# Mutating a minibinder against a metal-dependent phosphohydrolase

The target is a metal-dependent phosphohydrolase from Hyphomicrobiales, possibly a single domain of it.

Target sequence: KTGRPYIEHLRRVADAVETLDEKTVAHLHDVVEKGDGWTLERLQGAGFSQAVVAAVDALTRRMDESEEGFLCRAASNELALPVKIADLRDNLWQA

Starting binder: MLTKMERLEKQFEEFLLSRYERARELGLSGINEDAREYIMLEAFRLKRVDKERAKRLLKRYIKYFKKLAKEGDEAAAALLEILRRVYERVSQ

The two are predicted to dock like this:
Amino acid sequence: KTGRPYIEHLRRVADAVETLDEKTVAHLHDVVEKGDGWTLERLQGAGFSQAVVAAVDALTRRMDESEEGFLCRAASNELALPVKIADLRDNLWQA
Amino acid sequence: MLTKMERLEKQFEEFLLSRYERARELGLSGINEDAREYIMLEAFRLKRVDKERAKRLLKRYIKYFKKLAKEGDEAAAALLEILRRVYERVSQ
Repeated sequence: KTGRPYIEHLRRVADAVETLDEKTVAHLHDVVEKGDGWTLERLQGAGFSQAVVAAVDALTRRMDESEEGFLCRAASNELALPVKIADLRDNLWQA
Repeated sequence: MLTKMERLEKQFEEFLLSRYERARELGLSGINEDAREYIMLEAFRLKRVDKERAKRLLKRYIKYFKKLAKEGDEAAAALLEILRRVYERVSQ
């Protein structure tokens, strides 16, 4: 799920949202789940705001979390919500 | 000009009905996990703006698809199941 098609997916999701914080979250939304050593702590250490890091957290499914629990958590974060919606819309467009 | 709530309602309705029409034409593959998640998240977005109005919109479409499902419409039955669950979550 990496490479040029994945980078283009991230760009489309970022283009579909409005604010700089939302676009930043869009570029980062899978990084913890996919990343080689990327953690929420590492994102904070890289200088991303706490708001951005919290939104990435809200978009990162936890091991024992049900799908609906994850969706509710994402929906509760103001930055995460529009990013998740844009992500799903992009997936549906490619179907 | 549309208000924020009116714009979000239109987006929700357009998506919901387009997925219904797609499923009627091409089969239930268009009512997949991503579509279910999208409907849930859009409904939560509506809830954040006006919870009671969001609930009324959901009830309207629940009634609409319930009638169609009783007549054997499989696409309507699939959307009805999603909307009932979404209504429960929005009501909390």

All structures and outcomes here are computed predictions, with no experimental measurements behind them.

## Step 1

The binder's Glu42 touches target Ile85 and forms a salt bridge with target Arg89. How does methionine in its place compare with the parent, the best design so far?

It ranks about the same and is not kept. Methionine still touches Ile85, so the lost bridge seems dispensable.

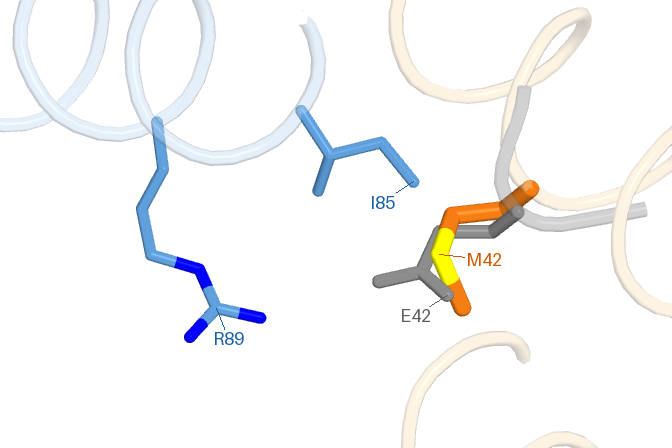
Methionine in place of Glu42 near target Ile85 and Arg89, with the old side chain gray, the new orange and the target blue. Only one of the repeated predictions is pictured each time, with dashes for its possible hydrogen bonds; the discussion ignores those that don't recur across predictions.

## Step 2

What does phenylalanine do in place of the binder's Arg89, which pairs with target Glu68?

The ranking holds level, and the parent stays. The ring lies against Glu68, perhaps making up for the missing charge.

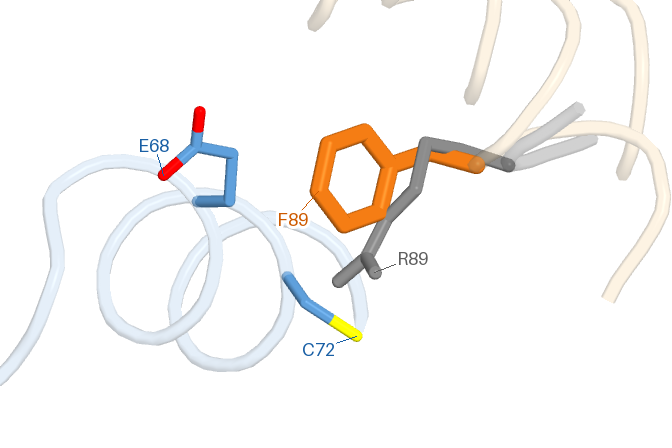
Phenylalanine in place of binder Arg89, near target Glu68 and Cys72.

## Step 3

The binder's Glu37 touches target Leu71, Leu88 and the like-charged Glu67. What follows from valine in its place?

The design ranks lower. Valine keeps both leucines but misses Glu67, suggesting that reach matters here.

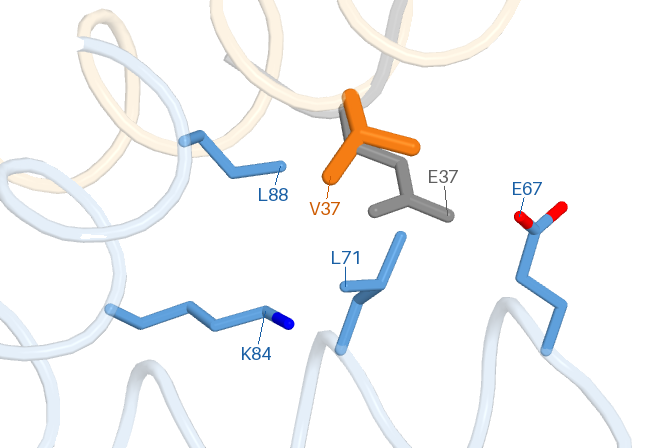
Valine in place of Glu37, near target Glu67, Leu71, Lys84 and Leu88.

## Step 4

Binder residues Glu33 and Glu37 both lie near target Glu67. What about glutamine in place of Glu33 with lysine in place of Glu37?

The pair ties with the parent and is dropped. Gln33 only grazes Glu67, while Lys37 bridges to it and retains the leucines. Losses elsewhere, including binder Arg36's bridge to target Glu68, may offset this.

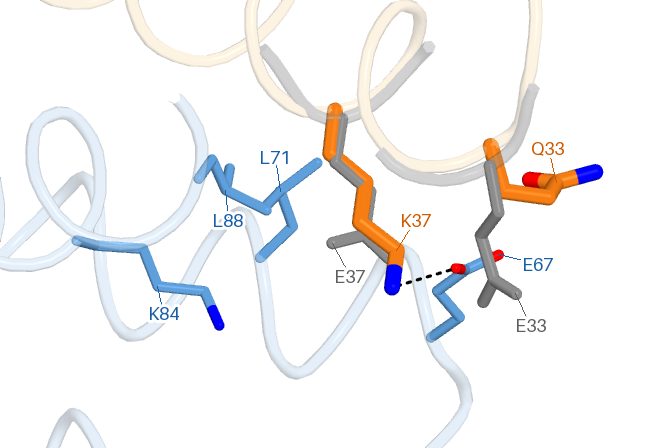
Glutamine in place of Glu33 and lysine in place of Glu37, near target Glu67, Leu71, Lys84 and Leu88.

## Step 5

The binder's Met40 rests against target Glu68. How does serine fare in its place?

Little changes in rank, so methionine stays. Serine makes no lasting contact, implying that Met40 contributes little.

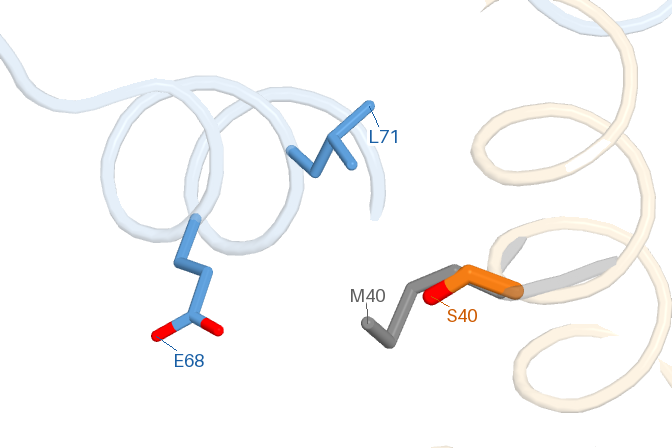
Serine in place of Met40, near target Glu68 and Leu71.

## Step 6

What happens with asparagine in place of the binder's Arg45, which leans on target Leu81 and Ile85?

Ranking about even, it leaves the parent standing. Asparagine touches both residues, and this greasy patch apparently needs no positive charge.

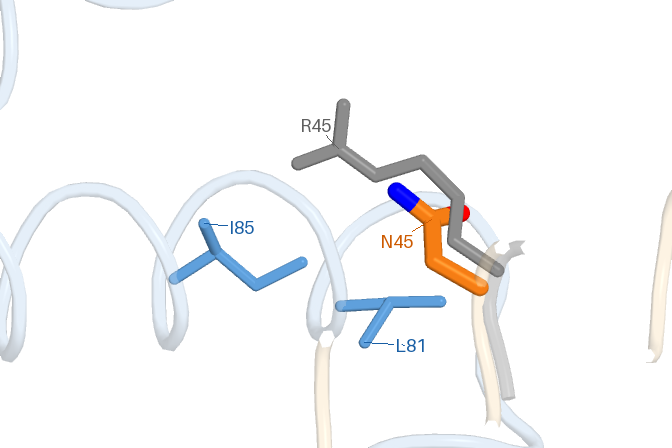
Asparagine in place of Arg45, near target Leu81 and Ile85.

## Step 7

The binder's Ala43, in helix 2, has no stable contact with the target. What does glycine do in its place?

It ranks higher and becomes the parent. Glycine makes no contact either, but binder Leu41, Phe44 and Arg48 gain target Ala75, Leu71 and Ser76, respectively. Removing the methyl group may let the helix settle differently.

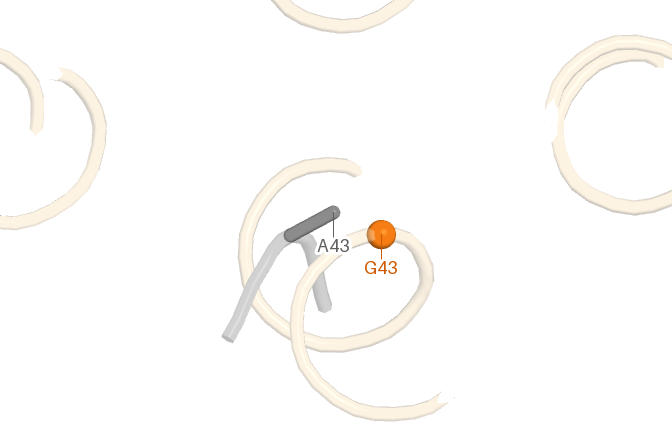
Glycine in place of Ala43, with no target residue close enough to draw.

## Step 8

The binder's Glu37 still touches target Glu67, Leu71 and Leu88. How does glutamine in its place compare?

This mutation ranks higher and is carried forward. Gln37 keeps those contacts and hydrogen-bonds to Glu67. It probably relieves repulsion while preserving the reach that valine lacks and a shape that lysine does not match.

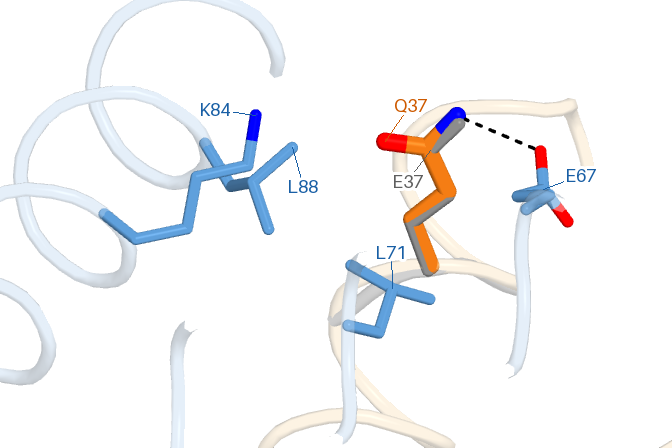
Glutamine in place of Glu37, near target Glu67, Leu71, Lys84 and Leu88.

## Step 9

The binder's Gln11 grazes target Arg89, while its own Arg89 pairs with target Glu68. What comes of glutamate in place of Gln11 and leucine in place of binder Arg89?

Together they rank lower. Glu11 bridges to target Arg89, but Leu89 loses touch with the target, and the contacts gained with Gly43 disappear. Neither mutation can be blamed alone.

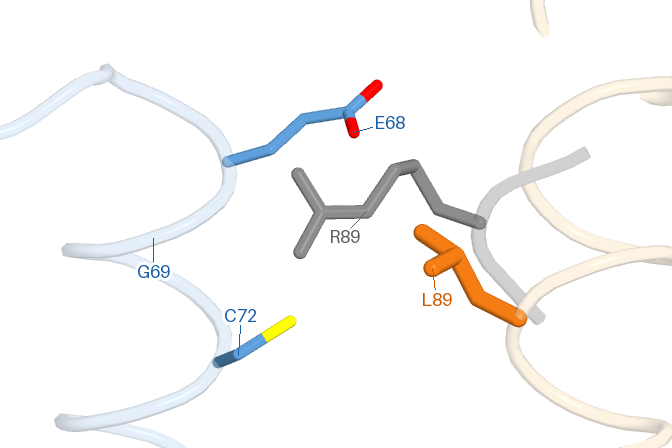
Leucine in place of binder Arg89, near target Glu68, Gly69 and Cys72.

## Step 10

The binder's Arg85, in helix 4, lies against target Glu68 in a salt bridge. What about tyrosine in its place?

The design ranks far lower. Tyrosine hydrogen-bonds to Glu68, but a neutral partner is probably a poor substitute for a positive one.

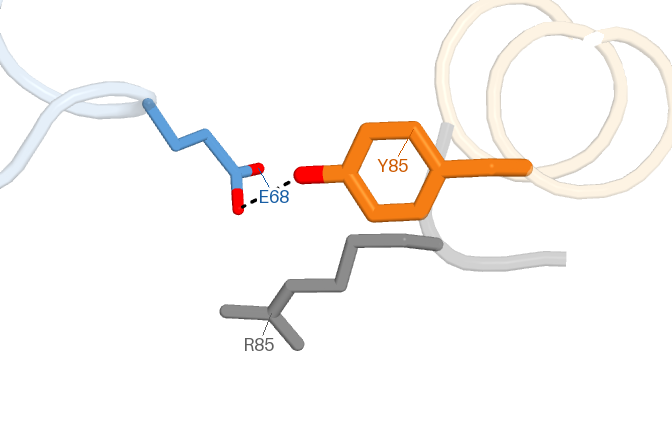
Tyrosine in place of Arg85, near target Glu68.

## Step 11

The binder's Glu42 now only brushes target Ile85 and Arg89. How does glutamine do in its place?

It ranks higher, giving a new parent. Gln42 just skims Ile85, and binder Asn32 gains target Leu92. These small shifts do not clearly explain the result.

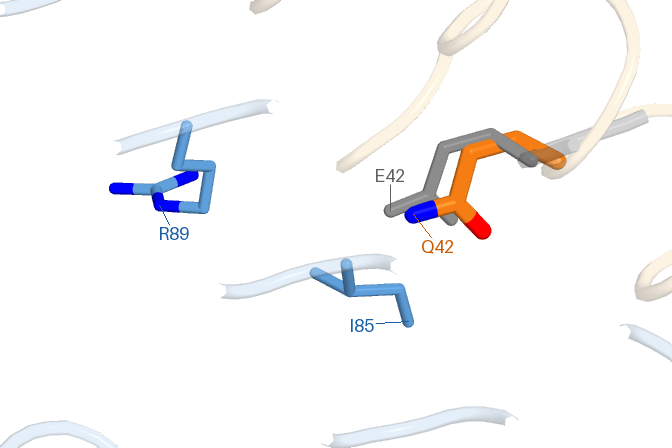
Glutamine in place of Glu42, near target Ile85 and Arg89.

## Step 12

The binder's Ala35 grazes target Leu92, and its Arg85 pairs with target Glu68. What follows from isoleucine in place of Ala35 and glutamate in place of Arg85?

This combination falls far lower. Ile35 settles against Leu92, but Glu85 faces the like-charged Glu68. Repulsion is a likely cause, though the mutations are not separated.

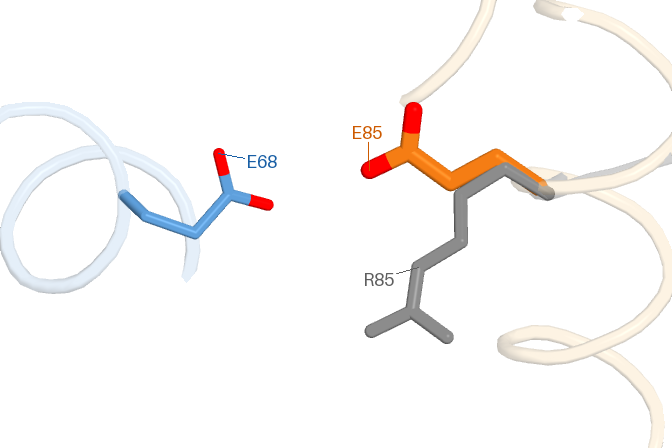
Glutamate in place of Arg85 near target Glu68, with the old binder laid onto the new pose.

## Step 13

The binder's Met40 touches target Glu68 and Leu71, and its Arg45 touches target Leu81. What about phenylalanine in place of Met40 with glutamine in place of Arg45?

The pair ranks higher, and both are kept. Phe40 extends its contacts to target Cys72, Gln45 shifts to target Ile85, and binder Arg48 gains a hydrogen bond to target Asn77's backbone. The ring may fill the surface better, but the credit cannot be divided.

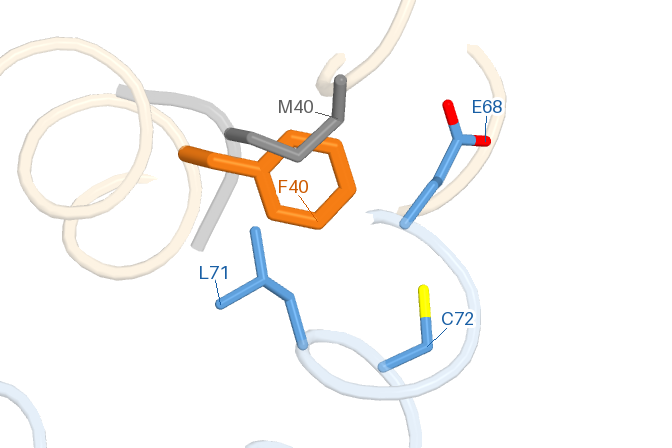
Phenylalanine in place of Met40, near target Glu68, Leu71 and Cys72.

## Step 14

The binder's loop residue Asn32 brushes target Leu92, while its Arg85 bridges to target Glu68. How do glutamine in place of Asn32 and glutamate in place of Arg85 fare?

They rank lower than the parent. Gln32 rests on Leu92, but Glu85 again sets acid against acid, the probable liability.

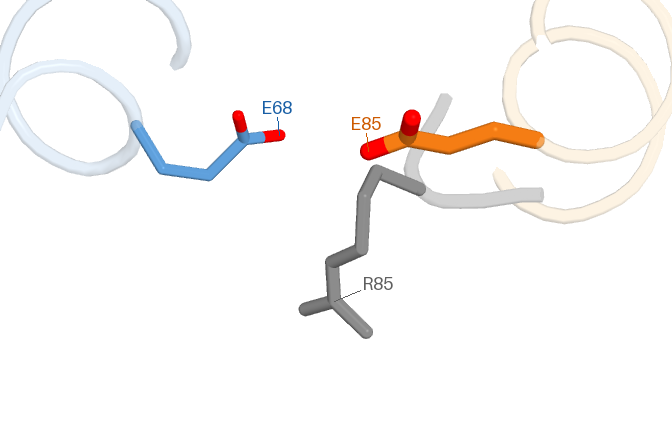
Glutamate in place of Arg85, near target Glu68.

## Step 15

What does phenylalanine do in place of the binder's Arg85, still paired with target Glu68?

It ranks far lower. The ring touches Glu68 without a salt bridge. Every replacement tried here removes the positive charge, which points to that charge as the important feature.

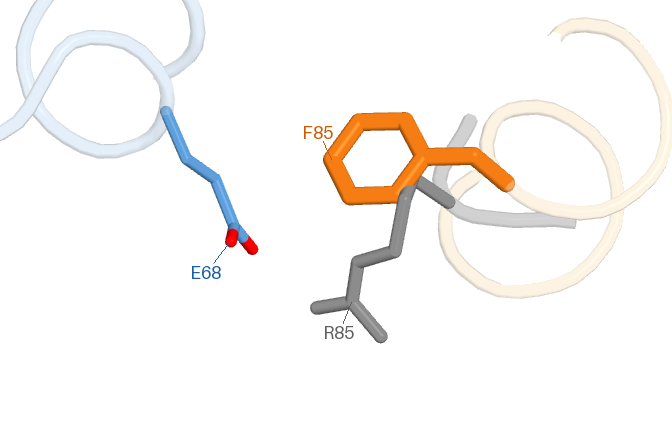
Phenylalanine in place of Arg85, near target Glu68.

## Step 16

The binder's Leu41 nestles among target Leu71, Leu81, Lys84 and Ile85. How does isoleucine in its place compare?

The parent wins, with isoleucine ranking lower. Ile41 trades Leu81 for target Leu88, and binder Phe40 loses target Cys72. Branching nearer the backbone probably fits this hollow less well.

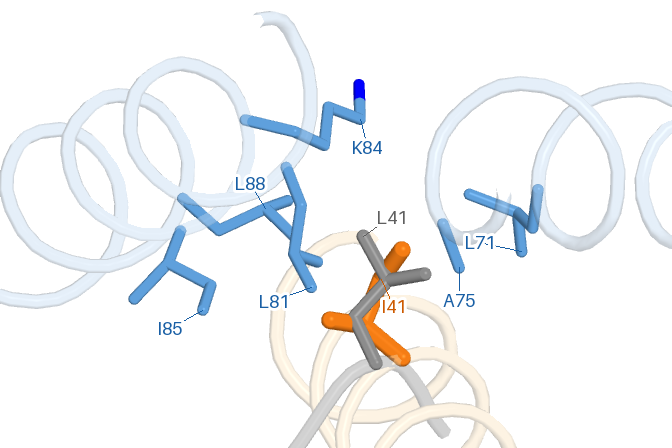
Isoleucine in place of Leu41, near target Leu71, Ala75, Leu81, Lys84, Ile85 and Leu88.

## Step 17

The binder's Tyr38 covers target Ile85, Leu88, Arg89 and Leu92, and hydrogen-bonds to that arginine. What happens with aspartate in its place?

The result ranks lower. Asp38 forms a salt bridge with target Arg89 but abandons the nonpolar residues, whose burial seems worth more.

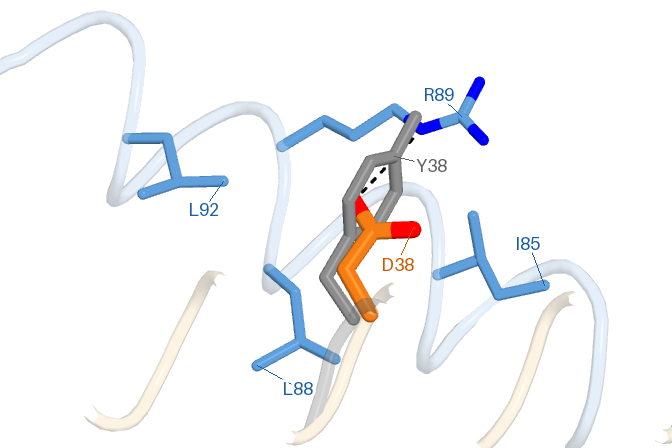
Aspartate in place of Tyr38, near target Ile85, Leu88, Arg89 and Leu92.

## What the predictions favor

The best design comes from step 13 and carries Gln37, Phe40, Gln42, Gly43 and Gln45. It ranks far higher than the start, and its interface is predicted with confidence.

Final binder: MLTKMERLEKQFEEFLLSRYERARELGLSGINEDARQYIFLQGFQLKRVDKERAKRLLKRYIKYFKKLAKEGDEAAAALLEILRRVYERVSQ

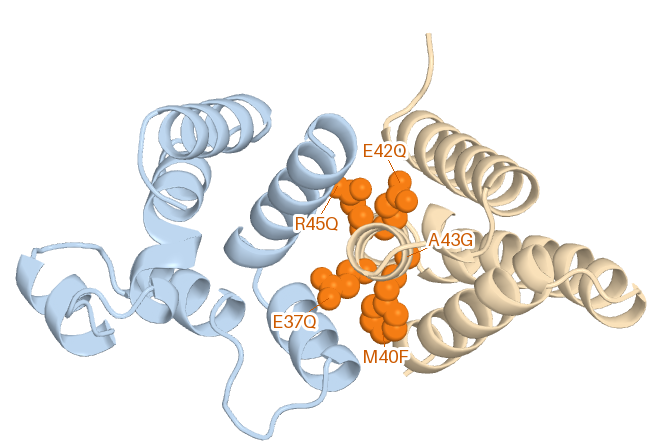
The final complex, with the target pale blue, the binder pale orange and side chains that differ from the start as orange spheres.

The predictions favor a binder whose helix 2 covers the target's nonpolar surface, with an aromatic Tyr38 over Ile85, Leu88 and Leu92, and Leu41 between Leu71 and Leu81. Binder Phe40 and Phe44 meet target Cys72, and binder Arg48 hydrogen-bonds to the target backbone at Ala75, Asn77 and Glu78, though none of these is isolated as a cause.

On the target's acidic edge, the preference is for neutral, hydrogen-bonding Gln37 against Glu67 and, most clearly, positive Arg85 against Glu68. The binder's Arg89 is more tolerant. Gly43 and Gln42 are favored despite little or no direct contact, and Gln45 only in company with Phe40.

The predictions argue against removing the charge at binder position 85, putting beta-branched residues at 37 or 41, and giving up Tyr38's broad coverage for a salt bridge.